Our target was a MarR family transcriptional regulator from Alteromonadales, possibly just one domain of it: MNIKNIHTILNIIIDFKLTTTEISIFQDALLLSQSRNDFSLNRHHLRFKSGEVTQQAISKSISNLEKKGLLIQIGKHGNQIQHKLCEGVFNVQ

Our starting binder was a nanobody, numbered here sequentially along its chain: DVQLVESGGGLVQPGGSLRLSCAASESIIRFHNLAWYRQGPGEQRELVAVITLQGYVDYADSVKGRFTISRDNAKNMVYLLMSNLRPEDTAVYYCNRPWQSPWGQGTQVTVSS

Structure prediction before any mutation:
Amino acid sequence: MNIKNIHTILNIIIDFKLTTTEISIFQDALLLSQSRNDFSLNRHHLRFKSGEVTQQAISKSISNLEKKGLLIQIGKHGNQIQHKLCEGVFNVQ
Amino acid sequence: DVQLVESGGGLVQPGGSLRLSCAASESIIRFHNLAWYRQGPGEQRELVAVITLQGYVDYADSVKGRFTISRDNAKNMVYLLMSNLRPEDTAVYYCNRPWQSPWGQGTQVTVSS
């Protein structure tokens, strides 16, 4: 990720008023998106320490990122909800 | 109780165009992200396009450059302009809040010579 992408990401965090939990999940989603366009955001894909955040808080934060338009739920594979980042949010041109 | 109504589907030749319409309540248009999904025969429903409340858009790779999603908040409408249609675009198209139940009846698009 180059410096331009970092500036864009910081502006998203500020402009969308992300909470600290939402920022952590957004960072993990950004990392997952580097290798694939769609991904699941289960606890094993997230870098929270054991006991740091409840599953309920994670689920609420994902829902808030969806409402804010940063995450798009695209469907399910088995029991796992699949997401992508909304590409229009990152469109530098 | 149905808050989203799809229309504008039909039979079209390959290379043709259609504009799908989604009439929604003011509360849905003003407060929710909106998306078009489609389901072909024997296939799973798939995301086609999304427009966020903030106006950002995203598309499935299979339709990028051919389809355009838009919304008109004054008319409480969401549109999907489909250009350069192909037989593989044949499906029932649904408008909804992203991946929310229940689904409407949809509108059939058939691309055939």

The site ran from the target's helical Glu66 and Lys67, past Gly69, along the strand from Ile72 to Lys76, and also took in Phe16 and the stretch from Lys84 to Val89. The structures and binding effects I'll describe may be plausible, but all are predictions, not measurements.

At the outset, the binder's CDR2 supplied most of the contacts, with Asn33 in CDR1 reaching the target's Glu66 and Trp99 in CDR3 lying along the strand. Each trial was built on, and compared with, the best design so far, which I'll call the incumbent.

We began with V57K+D58S, and predicted affinity was lower. The binder's Val57 had shared a backbone hydrogen bond with the target's Gly88, while Asp58 had formed a salt bridge with Lys84. The variant had no reliable pose. Losing that charge pair may have hurt, but the swaps came together.

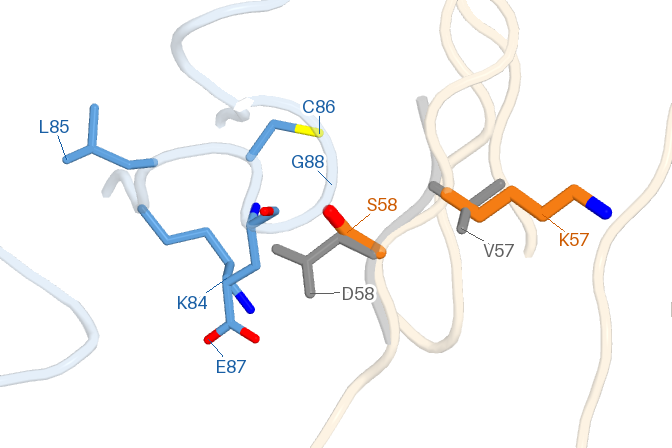
V57K+D58S overlaid on the earlier pose near target Lys84 to Gly88, with old side chains gray, new ones orange and target residues blue. Here and below, any dashes link polar atoms that lie close in one sampled model; the discussion ignores those that don't recur across predictions.

With N33S+P98F in place, the target was predicted to be engaged worse than by the incumbent. Asn33 had hydrogen-bonded to the backbone of the target's Glu66, and Pro98 had only grazed Gln73. A shorter serine might not reach that backbone, though the pose was too uncertain to tell.

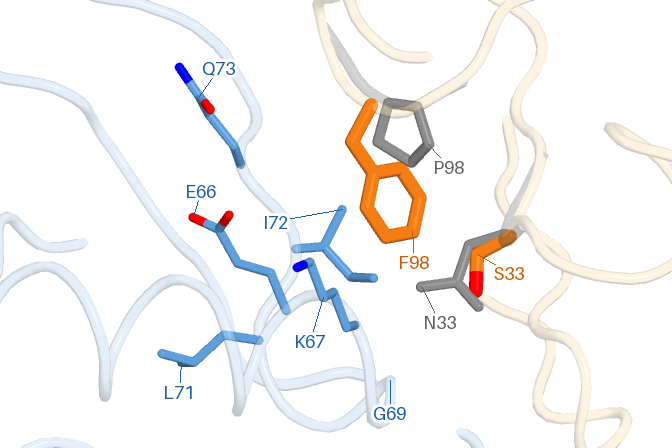
N33S+P98F overlaid on the earlier pose near target Glu66, Lys67 and Gln73.

The Q54K+Q100E mutant was expected to bind far more avidly, and it became the incumbent. Gln54 had hydrogen-bonded to the backbone of the target's Lys68. Lys54 instead lay against Phe16, an aromatic surface that suits lysine's long chain, and the binder's Asn33 gained a bond to the Lys67 backbone. Position 100 made no lasting contact before or after, yet we couldn't credit either swap alone.

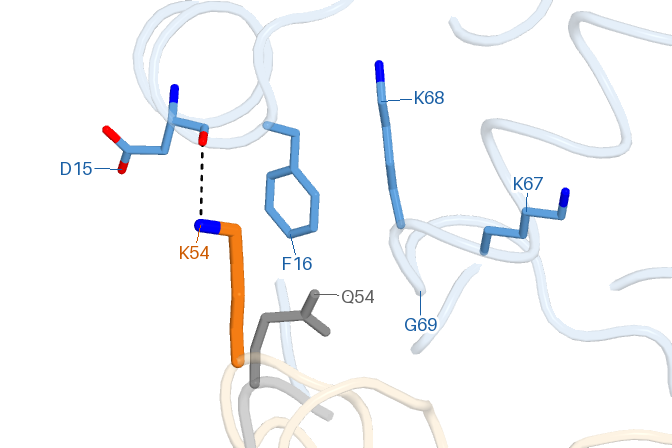
Q54K with target Asp15, Phe16 and Lys68.

T52R+Y56F was predicted to impair binding severely. Thr52 had rested against the target's Gly69, and Tyr56 against Phe16, Gly88 and Val89. No convincing pose emerged. Glycine lets a partner come close, so a bulky arginine may have lacked room there.

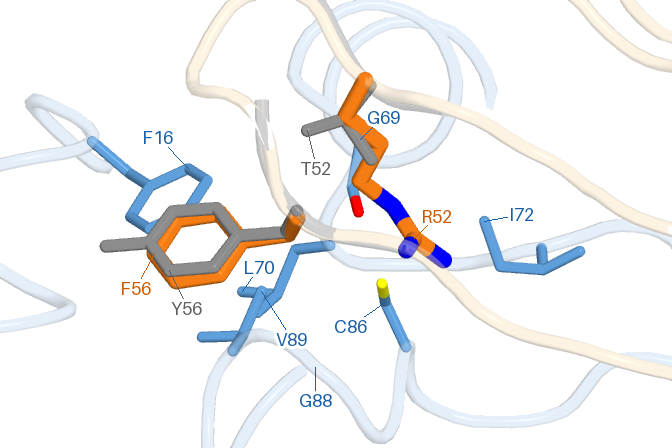
T52R+Y56F overlaid on the earlier pose near target Phe16, Gly69 and Val89.

Once N33L+K54R was in the sequence, predicted affinity was far lower. Leucine's side chain could not reproduce Asn33's hydrogen bonds to the target's Glu66 and Lys67 backbone, and arginine replaced the lysine lying on Phe16. The complex could not be placed reliably, so the blame stayed undivided.

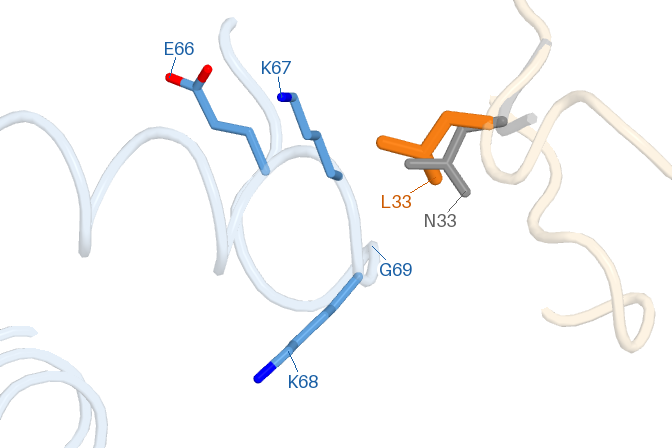
N33L overlaid on the earlier pose near target Glu66 to Gly69.

With V57I, the modelled binder engaged the target worse than the incumbent did. Isoleucine kept valine's backbone hydrogen bond to the target's Gly88, so the contacts didn't explain the loss.

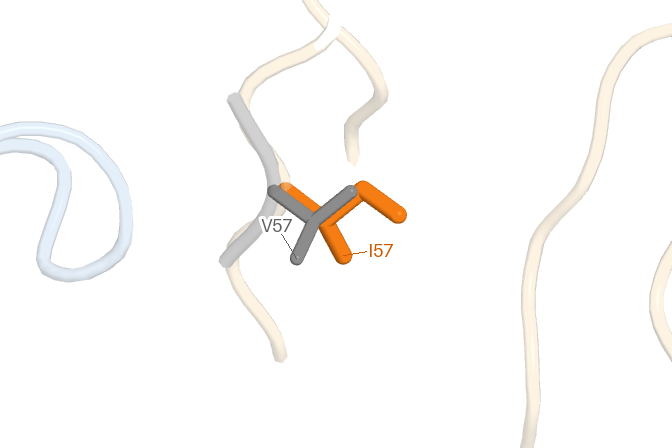
V57I, with no target residue near enough to be drawn.

The F31D+V57T mutant was predicted to bind more avidly, and both swaps were carried forward. Neither Phe31 nor Asp31, in CDR1, held a steady contact, and Thr57 kept the backbone bond to the target's Gly88. Both made the binder more polar, but the contacts offered no reason for the gain.

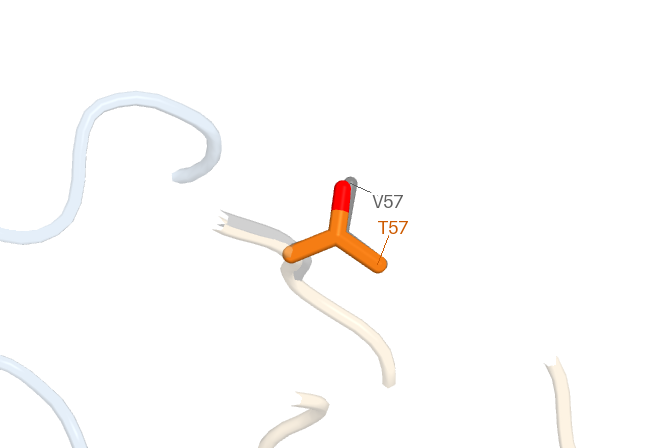
V57T, with no target residue near enough to be drawn.

T52D was expected to weaken binding a great deal. This single swap replaced the threonine against the target's Gly69 and left no dependable pose. My inference is that a charge sat badly so close to the target's backbone, which would also fit the earlier arginine.

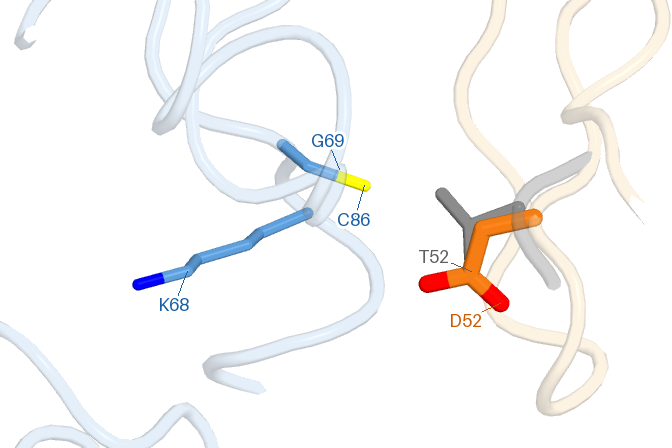
T52D overlaid on the earlier pose near target Lys68, Gly69 and Cys86.

Once T52N+Y56V went in, computed affinity fell steeply. Thr52's contact with the target's Gly69 and Tyr56's with Phe16, Gly88 and Val89 gave way to an uncertain pose. Asparagine is neutral, so threonine's compact shape may also have mattered, although the valine confounded that reading.

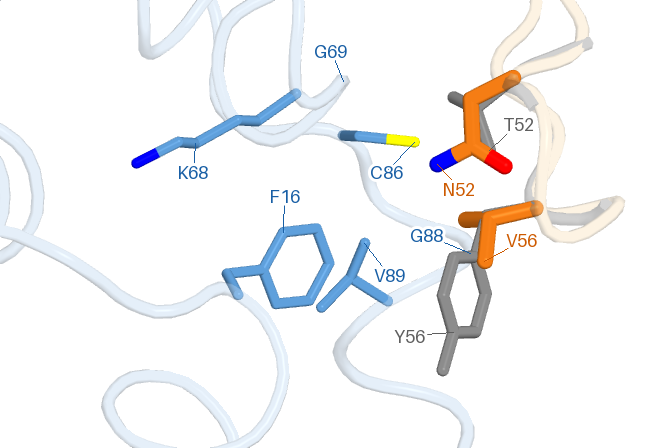
T52N+Y56V overlaid on the earlier pose near target Phe16, Gly69 and Val89.

With T57Y+D58E in place, predicted engagement was far worse than the incumbent's. Tyr57 lost the backbone bond to the target's Gly88 and merely brushed Cys86. Glu58 still paired with Lys84 but no longer nestled against Cys86 and Glu87, and the binder's framework Lys64 lost its salt bridge to Glu87. The larger side chains seemed to disturb this whole edge.

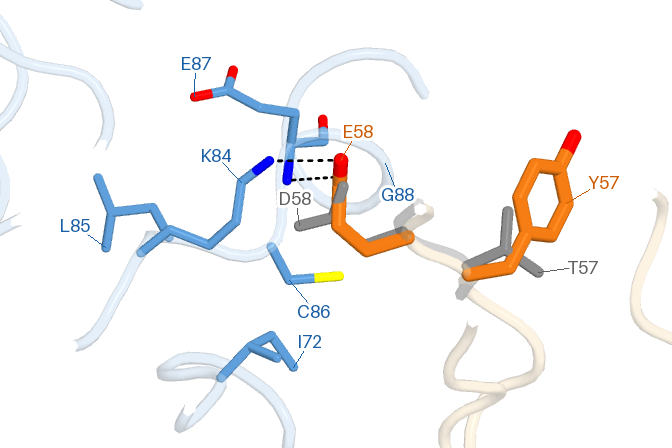
T57Y+D58E with target Ile72 and Lys84 to Gly88.

The N33L+Y56R mutant was expected to bind far less avidly. It removed the amide that bonded to the target's Glu66 and Lys67, and put a charge where Tyr56 had covered Phe16 and Val89. Either could have been costly, and there was no trustworthy pose to consult.

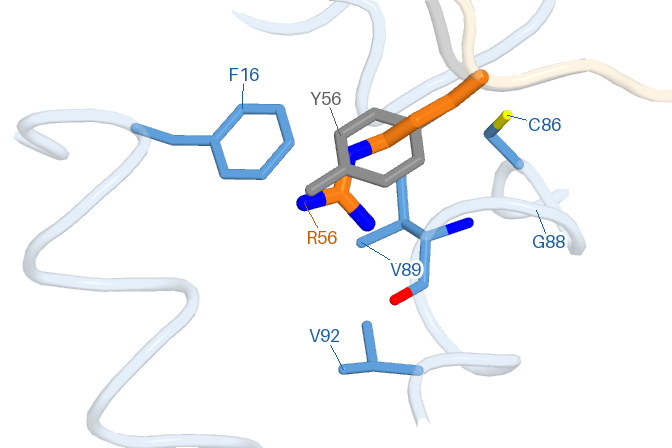
Y56R overlaid on the earlier pose near target Phe16, Gly88 and Val89.

P98K was predicted to improve binding, and it joined the incumbent. Pro98, in CDR3, had by then no steady contact, whereas Lys98 formed a salt bridge with the target's Glu66 and leaned on Gln73. The binder's framework came in too: Tyr37 bonded to the Gln73 backbone and touched Ile74, and Leu47 met Ile72. Asp58 packed less closely on Lys84 but kept their salt bridge. The new charge pair may have drawn the binder onto the strand.

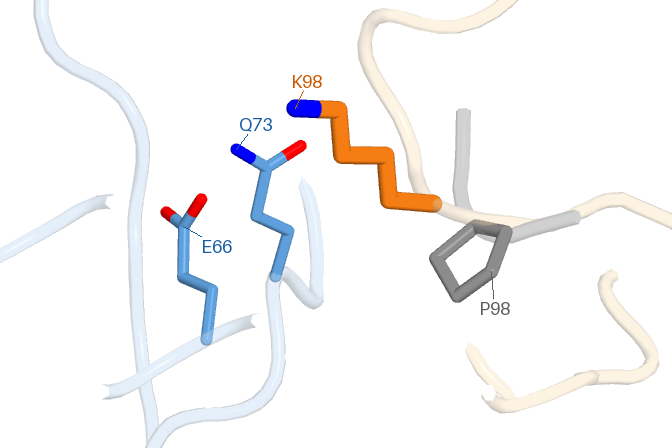
P98K with target Glu66 and Gln73.

Once D58Y+Y59W was introduced, predicted affinity was much lower. Tyr58 lay against the target's Ile72 and Lys84 and hydrogen-bonded to the latter, but gave up aspartate's salt bridge and its bond to the Glu87 backbone. Trp59 lost tyrosine's glancing touch on Lys84, and the binder's Tyr37 and Leu47 slipped off Ile74 and Ile72. Extra aromatic bulk apparently did not make up for these losses.

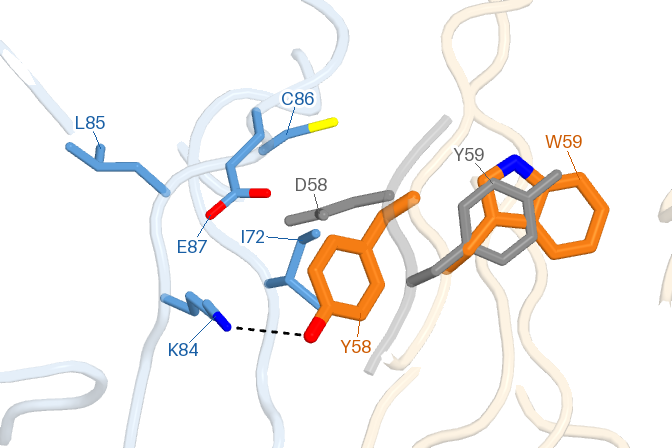
D58Y+Y59W with target Ile72 and Lys84 to Glu87.

With K98Q, the target was predicted to be held less well than by the incumbent. Neutral glutamine only skimmed the target's Glu66, Leu71 and Ile72. The salt bridge went, along with the strand contacts that the binder's Tyr37 and Leu47 had gained, suggesting that lysine's charge supported them.

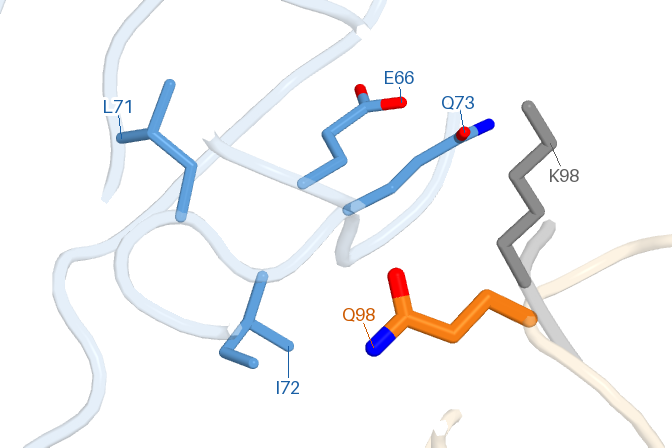
K98Q with target Glu66 and Leu71 to Gln73.

The K54R+E100K mutant was expected to bind less avidly. Arg54 stayed on the target's Phe16 and added a bond to the Asp15 backbone. In the incumbent, however, Glu100 had come to hydrogen-bond with Gln73 and rest on Ile81, and Lys100 did neither. The binder's Lys98 also lost its bridge to Glu66. That pointed toward position 100 without isolating it.

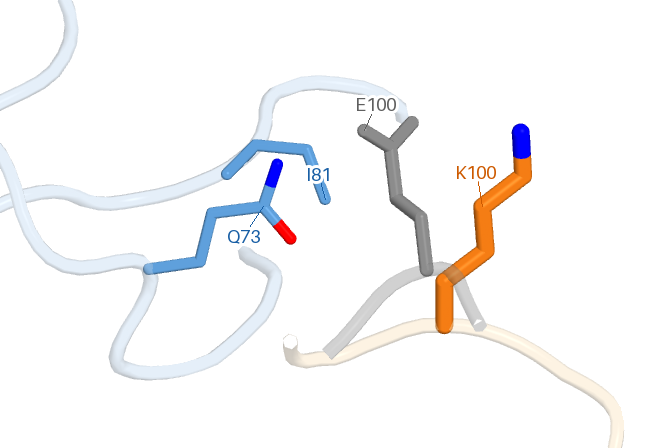
E100K with target Gln73 and Ile81.

N33E+D58E was predicted to impair binding greatly, and the pose was unresolved. Glutamate at 33 could not donate asparagine's hydrogen bonds, and it would have brought a negative charge toward the target's Glu66. The other swap lengthened the acid that had paired with Lys84.

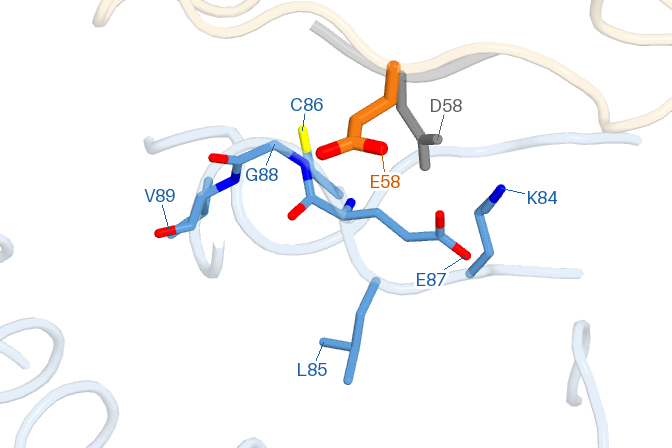
D58E overlaid on the earlier pose near target Lys84 to Val89.

Once D58E was in the sequence by itself, predicted affinity was far lower. Glu58 kept the salt bridge to the target's Lys84 and the bond to the Glu87 backbone, but left Cys86. Meanwhile the binder's Thr57 lost its backbone bond to Gly88, and Tyr56 came off Phe16. One extra methylene seemed enough to push CDR2 out of position, even with the charge preserved.

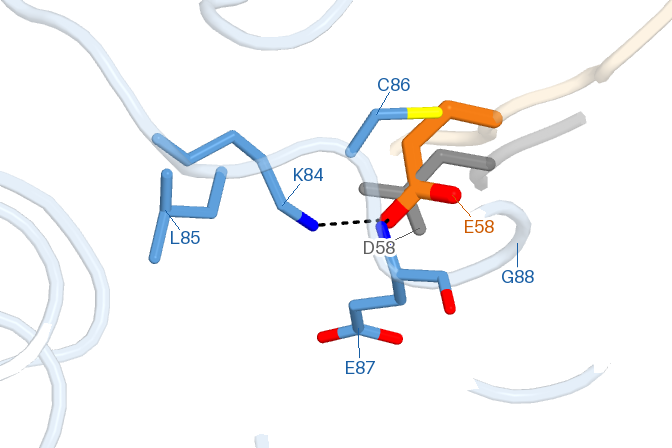
D58E with target Lys84 to Gly88.

With Y56P in place, the target was predicted to be engaged about as well as by the incumbent, which we kept. Proline still touched the target's Gly88 and Val89, though not Phe16. The binder's Leu47 gained a backbone bond with Ile74 while Trp99 lost contact with it. So an aromatic ring at 56 appeared dispensable, a caution against blaming that position for the earlier paired losses.

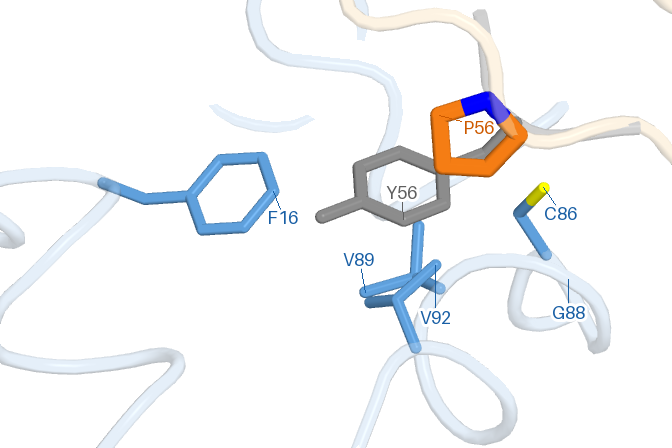
Y56P with target Phe16, Gly88 and Val89.

The K98L mutant was expected to bind far less avidly. Leucine lost the salt bridge to the target's Glu66 and found no stable contact, and the binder's Tyr37 and Leu47 again lost the strand contacts they had gained. New hydrogen bonds from the binder's Tyr59 to Lys84 and Asp61 to Asn37 apparently did not compensate. A nonpolar side chain seemed a poor partner for this acidic spot.

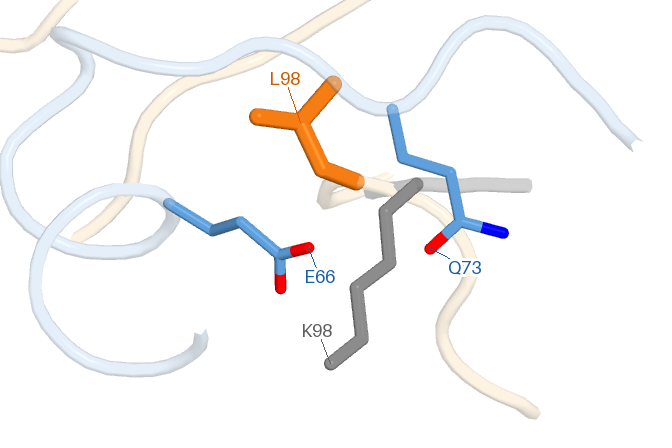
K98L with target Glu66 and Gln73.

The best design overall therefore carried F31D+Q54K+V57T+P98K+Q100E. It had a confidently modelled interface and was predicted to bind far better than the start: DVQLVESGGGLVQPGGSLRLSCAASESIIRDHNLAWYRQGPGEQRELVAVITLKGYTDYADSVKGRFTISRDNAKNMVYLLMSNLRPEDTAVYYCNRKWESPWGQGTQVTVSS

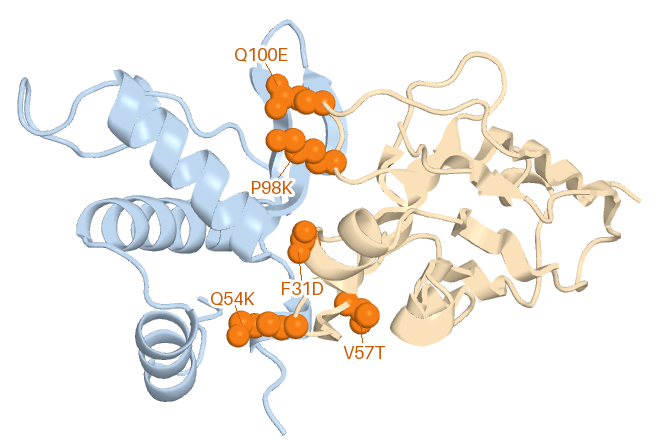
The whole final complex, with the target pale blue, the binder pale orange and side chains that differ from the start as orange spheres.

So what did this target want? The predictions favored a positive lysine at binder position 98, facing the target's Glu66, over proline, glutamine or leucine. They favored a short acid at 58, facing Lys84, where even glutamate cost a great deal. They also favored compact, neutral threonine at 52 against Gly69. Asn33 looked worth keeping as a donor to the Glu66 and Lys67 backbone, although it was never changed alone.

Along the target's Ile72 to Lys76 strand, the preferred design used the aromatic and nonpolar side chains of Tyr37, Leu47, Val50 and Trp99, none of them varied, with Glu100 bonding to Gln73. Lys54 and Tyr56 covered the target's Phe16, though proline served about as well at 56. Position 57 bound Gly88 through its backbone and did best with small valine or threonine, while Lys64 paired with Glu87.

The predictions argued against charge at 52, extra bulk at 57 or 58, and losing the positive charge at 98. They favored charges matched to the target's Glu66 and Lys84, on side chains that left the neighboring contacts intact.